# Fitting a minibinder to a CGNR zinc finger protein

A loop methionine is the most distinctive residue of this site on the CGNR zinc finger domain-containing protein from Actinomycetes, offering a greasy foothold among polar neighbours. The starting design, a helical minibinder of 66 residues, touched that loop with its fourth helix and met the target's acidic N-terminal region with its first two.

Target: MIDEEELLLGVLNTAPLNGGHPEEHLTGERGADLARTLGGTGSPEELEQLRRVRDALQSLIRGRTETLGALQQVMDEVHMVGTVTPGGLSWSLAAPDDVRLAAQVIQAWSAVSQRLPGRLRACANEECNLYLIDHTRPGTAKWCSMATCGNRMKARAHAARRRSRSR

Starting binder: MNERRRELYNKAREIVKEYLPSDIDPEVLERVVRQAHIFVLAQGVEEFRRHAKAGGREALEPWMEQ

Structure prediction before any mutation:
């Protein structure tokens, strides 16, 4: 079973900025491979649903609510099915094969938001389209990862200094 | 965890261990590896390898508290 936070961030972070423009990772064979890694089918229809959910959730996380309808459309194809066992009642999500992963991302977003209120955020770096879930005790983490954004800025500065030296 | 996810997790773990002490607290190691795995899922193994090489242990230390 995939971790809810890994599923959520694994999908949210598939459109990083490159030179100020989103680089789409949920397309072609790369996208299919990533979707299958997350437990999906990898079909073009699934990738389209994942892109729609990602974009809608990114907007919601940034404070825009006009995209709720896109999430609702996915969930309209979904049912919860109860299974009774000697150990109790368990619930599972039932959906068409090419919708199921997108619906699971929505479910993960809801569960993470309830369990960790206020901790799911867009990276504070304006040149970044990555997202984080803040597990720090103070609850004040601002960047997708200090290691990701901070070290990218340090690595770019280091590379620029080397190019200047070699002139 | 399916086979591809396990493979990516193991690659992330191996890279992390190159830059952290071999006697590190296992719970701290797992926190760092979890963040590295998320990095790898989103951005790829080679990007994480470059990231870890550029920053060494310092690049990974912020994750010890995550």
């Amino acid at each position: 079973m995939i971790d809810e936070e890994e599923l959520l961030l694994g999908v949210l972070n598939t459109a990083p900025l490159n030179g100020g423009h989103p680089e789409e990772h949920l397309t072609g064979e790369r996208g299919a491979d990533l979707a299958r890694t997350l437990g999906g089918t990898g079909s073009p229809e699934e990738l389209e649903q994942l892109r729609r959910v990602r974009d809608a959730l990114q907007s919601l996380i940034r404070g825009r609510t006009e995209t709720l309808g896109a999430l609702q459309q996915v969930m309209d194809e979904v049912h919860m099915v109860g299974t009774v066992t000697p150990g109790g009642l368990s619930w599972s999500l039932a959906a068409p094969d090419d919708v199921r992963l997108a619906a699971q991302v929505i479910q993960a977003w809801s569960a993470v938001s309830q369990r960790l209120p206020g901790r799911l955020r867009a990276c504070a770096n304006e040149e970044c389209n990555l997202y984080l879930i803040d597990h720090t005790r103070p609850g004040t983490a601002k960047w997708c990862s200090m290691a990701t954004c901070g070290n990218r800025m340090k690595a770019r500065a280091h590379a620029a200094r080397r190019r200047s030296r070699s002139r | 965890m399916n086979e591809r996810r396990r493979e990516l997790y193991n690659k992330a773990r191996e890279i992390v261990k190159e830059y952290l002490p071999s006697d590190i607290d296992p719970e701290v190691l797992e926190r760092v590896v979890r963040q590295a795995h998320i990095f790898v899922l989103a951005q790829g193994v080679e990007e994480f390898r470059r990231h870890a090489k550029a920053g060494g242990r310092e690049a990974l230390e912020p994750w010890m508290e995550q």

All structures and binding effects here came from computational prediction rather than measurement. Each variant was built on and compared with the parent sequence, the best design up to that point.

## 1. R34N and L41Y

The verdict on R34N with L41Y was far weaker predicted binding. Both lay in the binder's second helix, where R34 had formed salt bridges to target D3 and E5, and L41 had grazed target E6, L34 and T37. No reliable pose emerged, and the two effects could not be separated here.

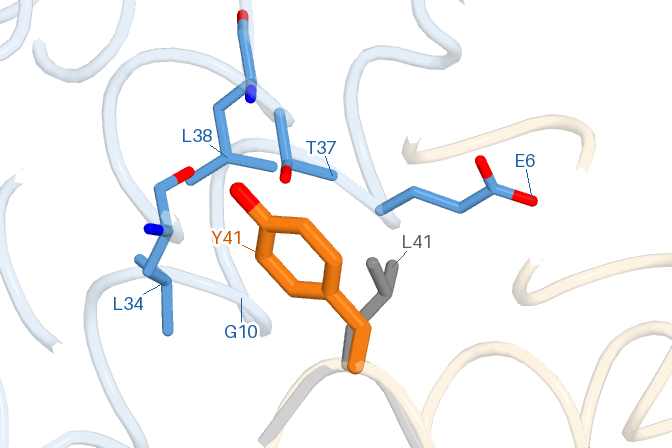
L41Y laid onto the parent's pose near target E6, L34 and T37, with the old side chain gray, the new one orange and target residues blue. The close-ups each come from a single predicted structure, whose polar contacts are dashed; some don't hold up in repeat predictions, and the text doesn't count them.

## 2. I38Y

Relative to the parent sequence, I38Y gave about equal predicted binding. The tyrosine kept the second helix's packing against target E6 and L9 and reached E5 too. Binder R34 lost its salt bridges while H37 and Q43 gained contacts, perhaps an even trade.

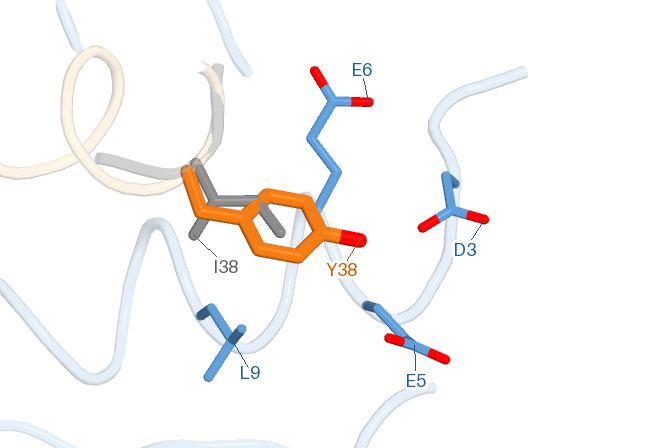
I38Y beside target E5, E6 and L9.

## 3. A59Q

Carrying A59Q, the binder was predicted to attach about as firmly. In the fourth helix, alanine had only brushed target A147. Glutamine packed against it and hydrogen-bonded to target N151, without evident benefit.

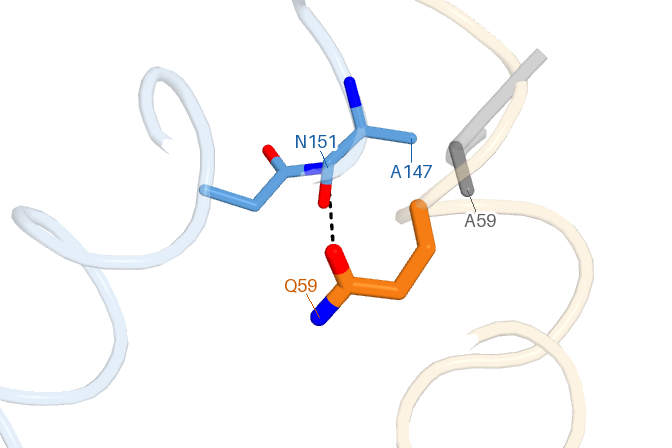
A59Q beside target A147 and N151.

## 4. L41V

With L41V, the binder ranked far below the parent sequence in predicted binding, and its placement became uncertain. Leucine's light contacts hardly explained this. Valine is shorter and a poorer helix former, so it may have lost reach or unsettled the second helix.

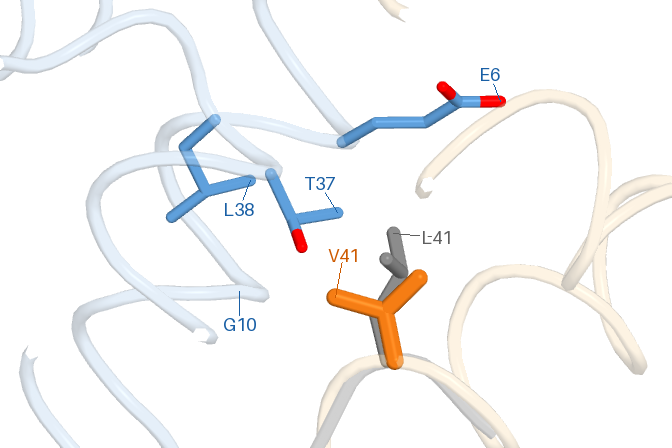
L41V laid onto the parent's pose near target E6, T37 and L38.

## 5. R34N

For R34N alone, the upshot was weaker predicted binding, with no dependable pose. Short, neutral asparagine could not replace the salt bridges to target D3 and E5. The I38Y variant had shed those without penalty, however, so arginine's overall charge or helix preference may also have mattered.

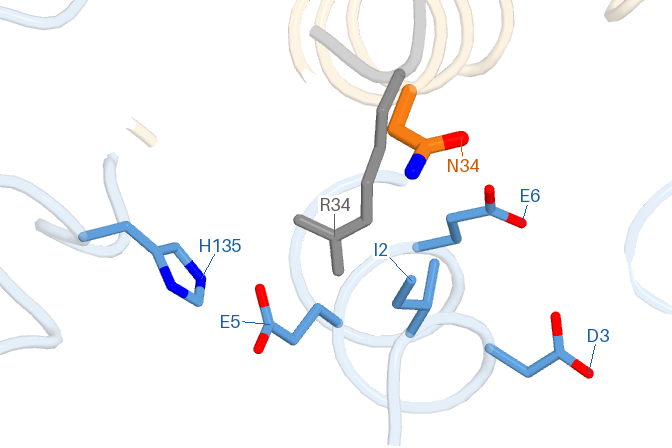
R34N near target D3 and E5.

## 6. A59F

Compared with the parent sequence, A59F made an equivalent binder in the prediction. The ring packed against target A147, and binder L41 picked up target L38. As with glutamine, more contact brought no advantage.

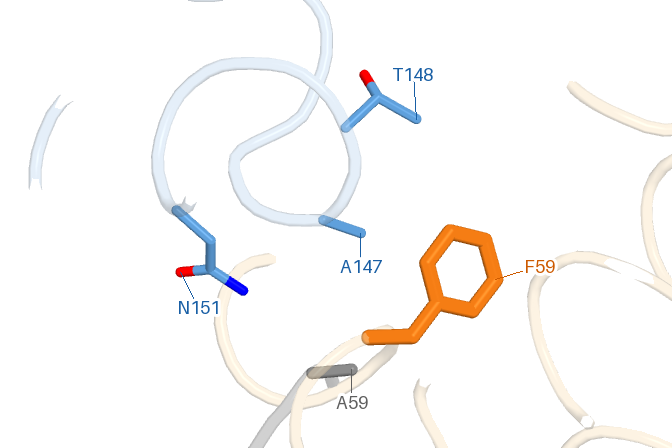
A59F beside target A147, T148 and N151.

## 7. H37Y and I38Y

Carrying H37Y and I38Y, the binder was expected to attach more firmly. Y37 kept histidine's hydrogen bond to target E6 and also packed against it, while Y38 covered target E6 and L9. Binder L41 gained target L38, and binder R34 lost its salt bridges.

Because I38Y alone had been neutral, H37Y made the difference, possibly in cooperation with its neighbour. Tyrosine plausibly suited the glutamate by offering a hydroxyl to its carboxylate and a ring to its aliphatic stem. Both substitutions entered the parent sequence.

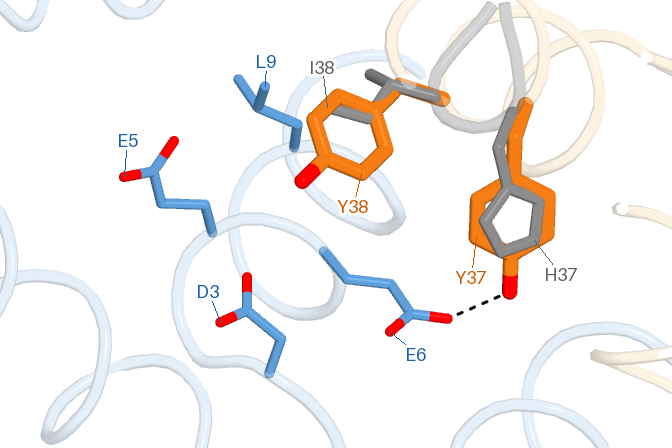
H37Y and I38Y beside target E5, E6 and L9.

## 8. Q43N

With Q43N, predicted binding fell far below that of the parent sequence, and no convincing pose remained. This second-helix glutamine had hydrogen-bonded through its backbone to target R30. Asparagine has the same backbone, so the contact did not explain the loss, though shorter reach or weaker helix preference might.

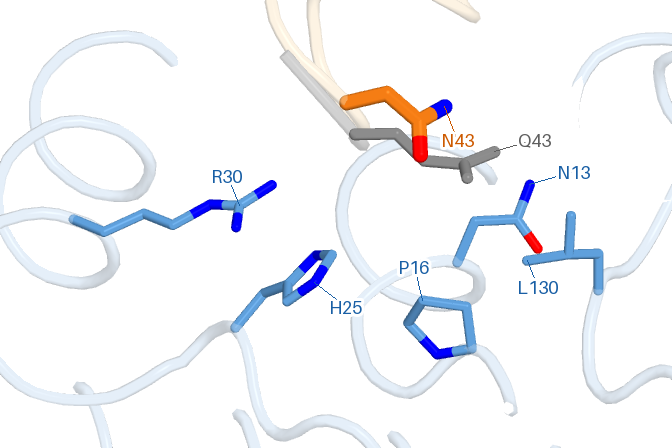
Q43N near target N13, P16 and R30.

## 9. A59L

The result for A59L was much weaker predicted binding. Where alanine had skimmed target A147 and N151, leucine packed on A147 and made a backbone hydrogen bond with it. Binder Q66 lost a hydrogen bond to the backbone of target H135, but these changes hardly accounted for so large a drop.

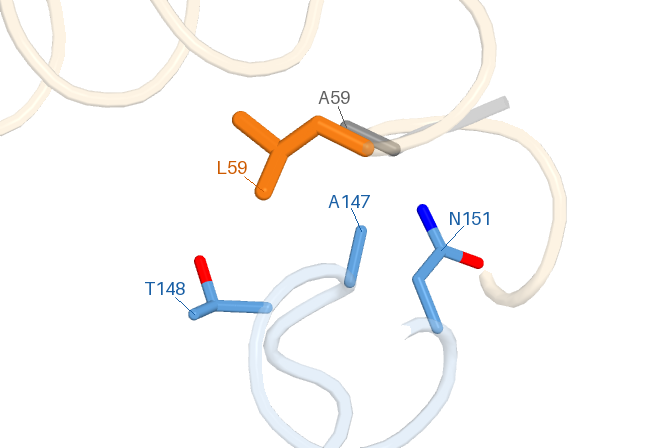
A59L beside target A147, T148 and N151.

## 10. Y38F

Relative to the parent sequence, Y38F left predicted binding about level. Phenylalanine packed on target E5, E6 and L9, suggesting that the hydroxyl was dispensable. Binder R34 recovered its salt bridges, while binder A42 lost touch with target G10.

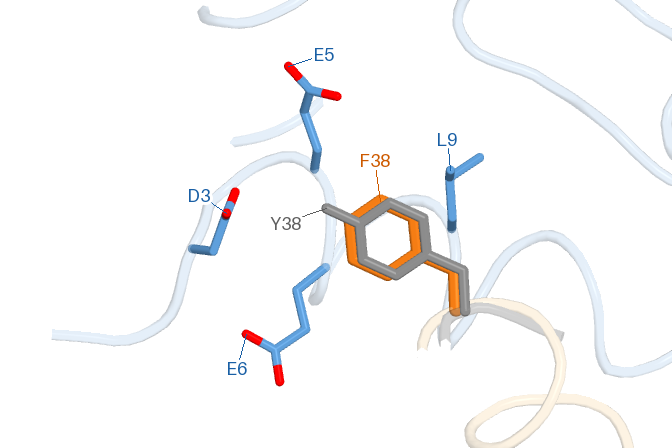
Y38F beside target E5, E6 and L9.

## 11. A42G

Carrying A42G, the binder was predicted to hold far less firmly and had no well-defined pose. This second-helix alanine had nestled against target G10 and N13, its backbone hydrogen-bonded to target H25. Glycine removed the methyl group and probably loosened the helix too.

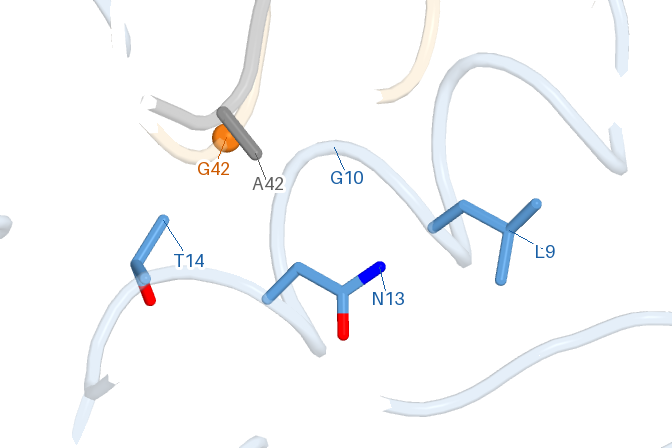
A42G near target L9, G10 and N13.

## 12. R5Q

With R5Q, the binder ranked below the parent sequence in predicted binding. The first-helix arginine had lain against target I2 and T37 and formed a salt bridge with E6. Glutamine managed only a hydrogen bond to E6, and binder A42 slipped off target G10. Both length and charge seemed useful here.

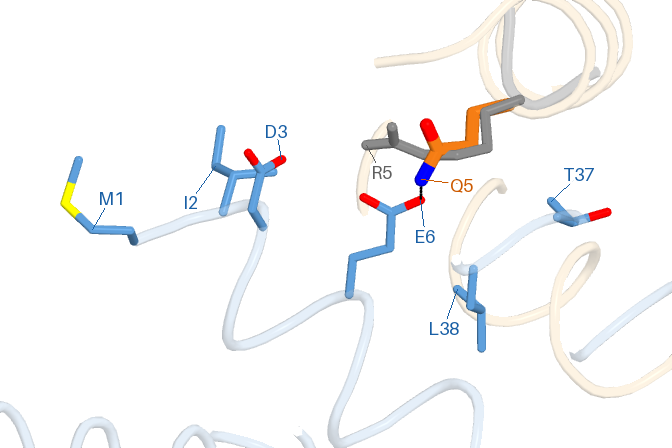
R5Q near target I2, E6 and T37.

## 13. H51R

The verdict on H51R was stronger predicted binding. In the third helix, histidine had rested on target T148, whereas arginine packed against M146, the loop methionine. Its long aliphatic stem may have suited that nonpolar side chain. Although binder Q66 lost its hydrogen bond to target H135, the substitution was carried forward.

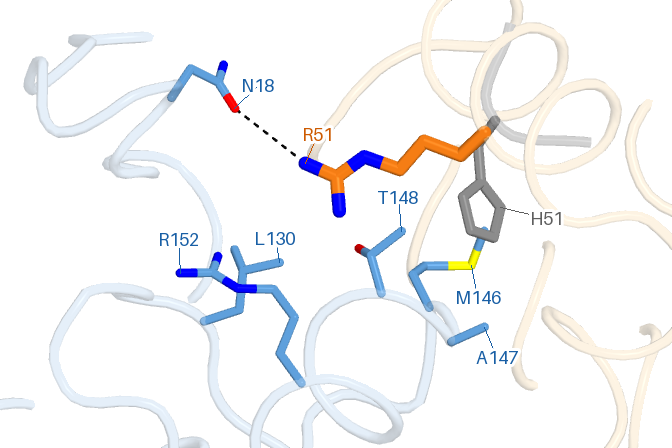
H51R near target M146 and T148.

## 14. A59Y

Against the parent sequence, A59Y made a poorer binder in the prediction. Tyrosine turned glancing contacts into packing on target S145 and A147, but binder F39 lost target M146, and binder L41 lost target G10 and L34. The ring may have shifted the binder, although the similar phenylalanine had been tolerated in an earlier parent.

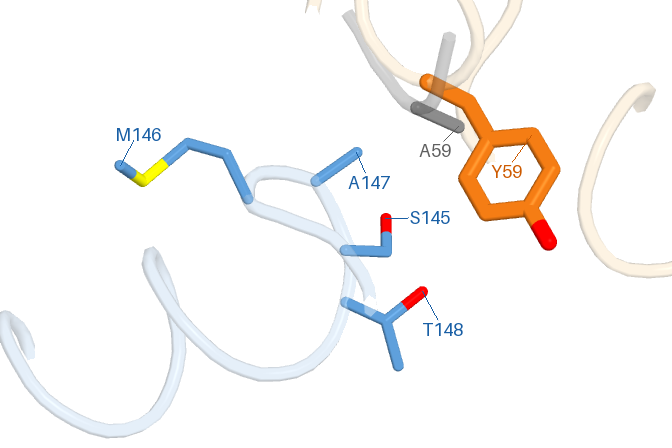
A59Y beside target S145, M146 and A147.

## 15. P62T and E65L

Carrying P62T and E65L in its fourth helix, the binder was expected to attach about as firmly. Position 62 traded target S145 for M146, while position 65 lost target T136 and found no lasting partner. Binder F39, F48 and R51 all left the methionine, so no particular contact with it appeared indispensable.

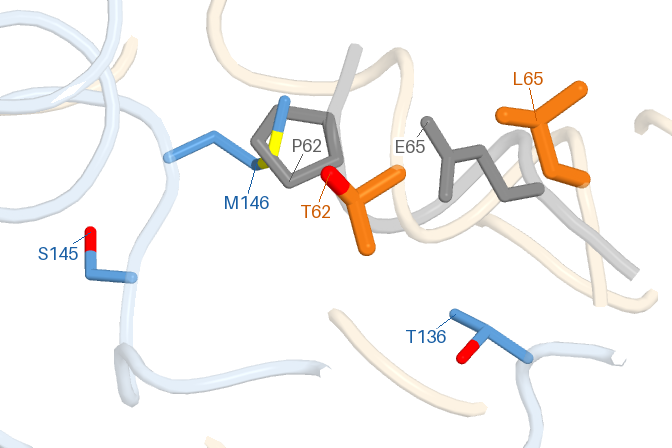
P62T and E65L near target T136, S145 and M146.

## 16. A42S

With A42S, the binder ranked alongside the parent sequence in predicted binding. Serine preserved the packing on target G10 and N13 and the backbone bond to H25, though binder Q43 lost target P16. Taken with the glycine result, this suggested that a small side chain sufficed, provided there was one.

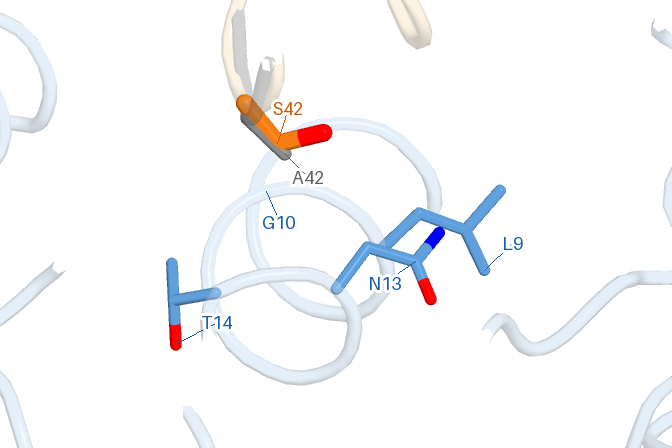
A42S beside target L9, G10 and N13.

## 17. Q66M

For Q66M, the upshot was stronger predicted binding. The binder's C-terminal glutamine had hydrogen-bonded to target R137 through both backbone and side chain. Methionine instead packed against target D134 and T136. Covering surface may have been worth more than polar bonds at a chain end, and the substitution was kept.

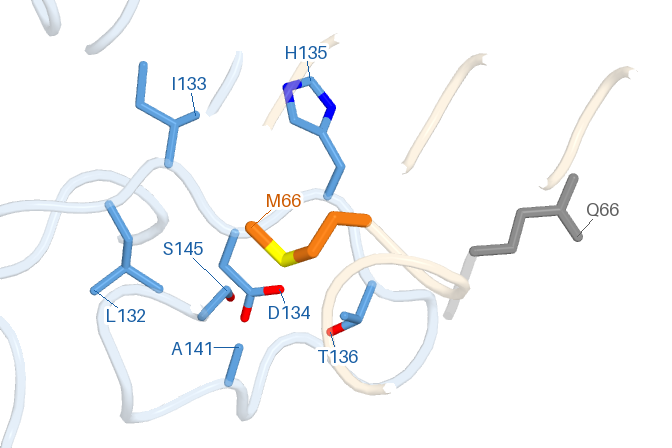
Q66M near target D134 and T136, with the old binder laid onto the new pose.

## What the target wants

The best design combined H37Y, I38Y, H51R and Q66M. It was predicted to bind far better than the starting design, with a confidently modelled interface.

Final binder: MNERRRELYNKAREIVKEYLPSDIDPEVLERVVRQAYYFVLAQGVEEFRRRAKAGGREALEPWMEM

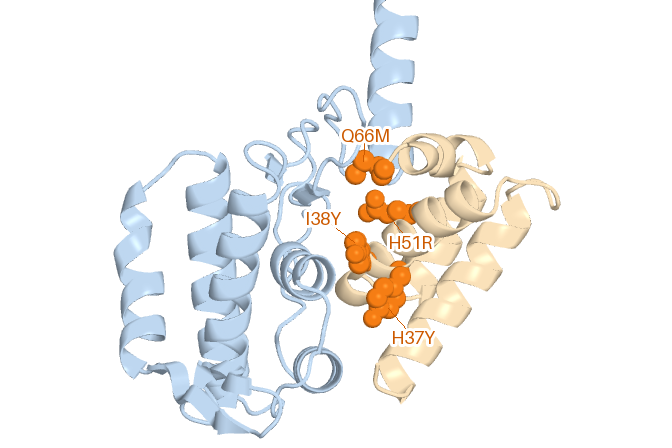
The final complex, with the target pale blue, the binder pale orange and side chains that differ from the start as orange spheres.

Around target E6 and L9, the predictions favored a long, positive side chain at binder position 5, tyrosine at 37 and an aromatic ring at 38, with or without a hydroxyl. Further along the second helix they favored leucine at 41, alanine or serine at 42 against target G10 and N13, and glutamine at 43.

In the final model, binder F39, F48, R51 and W63 gathered around target M146, and W63 also hydrogen-bonded to target C144 and S145. Of these positions only 51 was varied, and arginine was preferred to histidine. Methionine was favored at the binder's C-terminus, against target D134 and T136.

The predictions argued against shortening binder R5, R34, L41, A42 or Q43, at least with the replacements tried. Enlarging binder A59 never helped, and leucine or tyrosine there weakened predicted binding despite making closer contact with the target.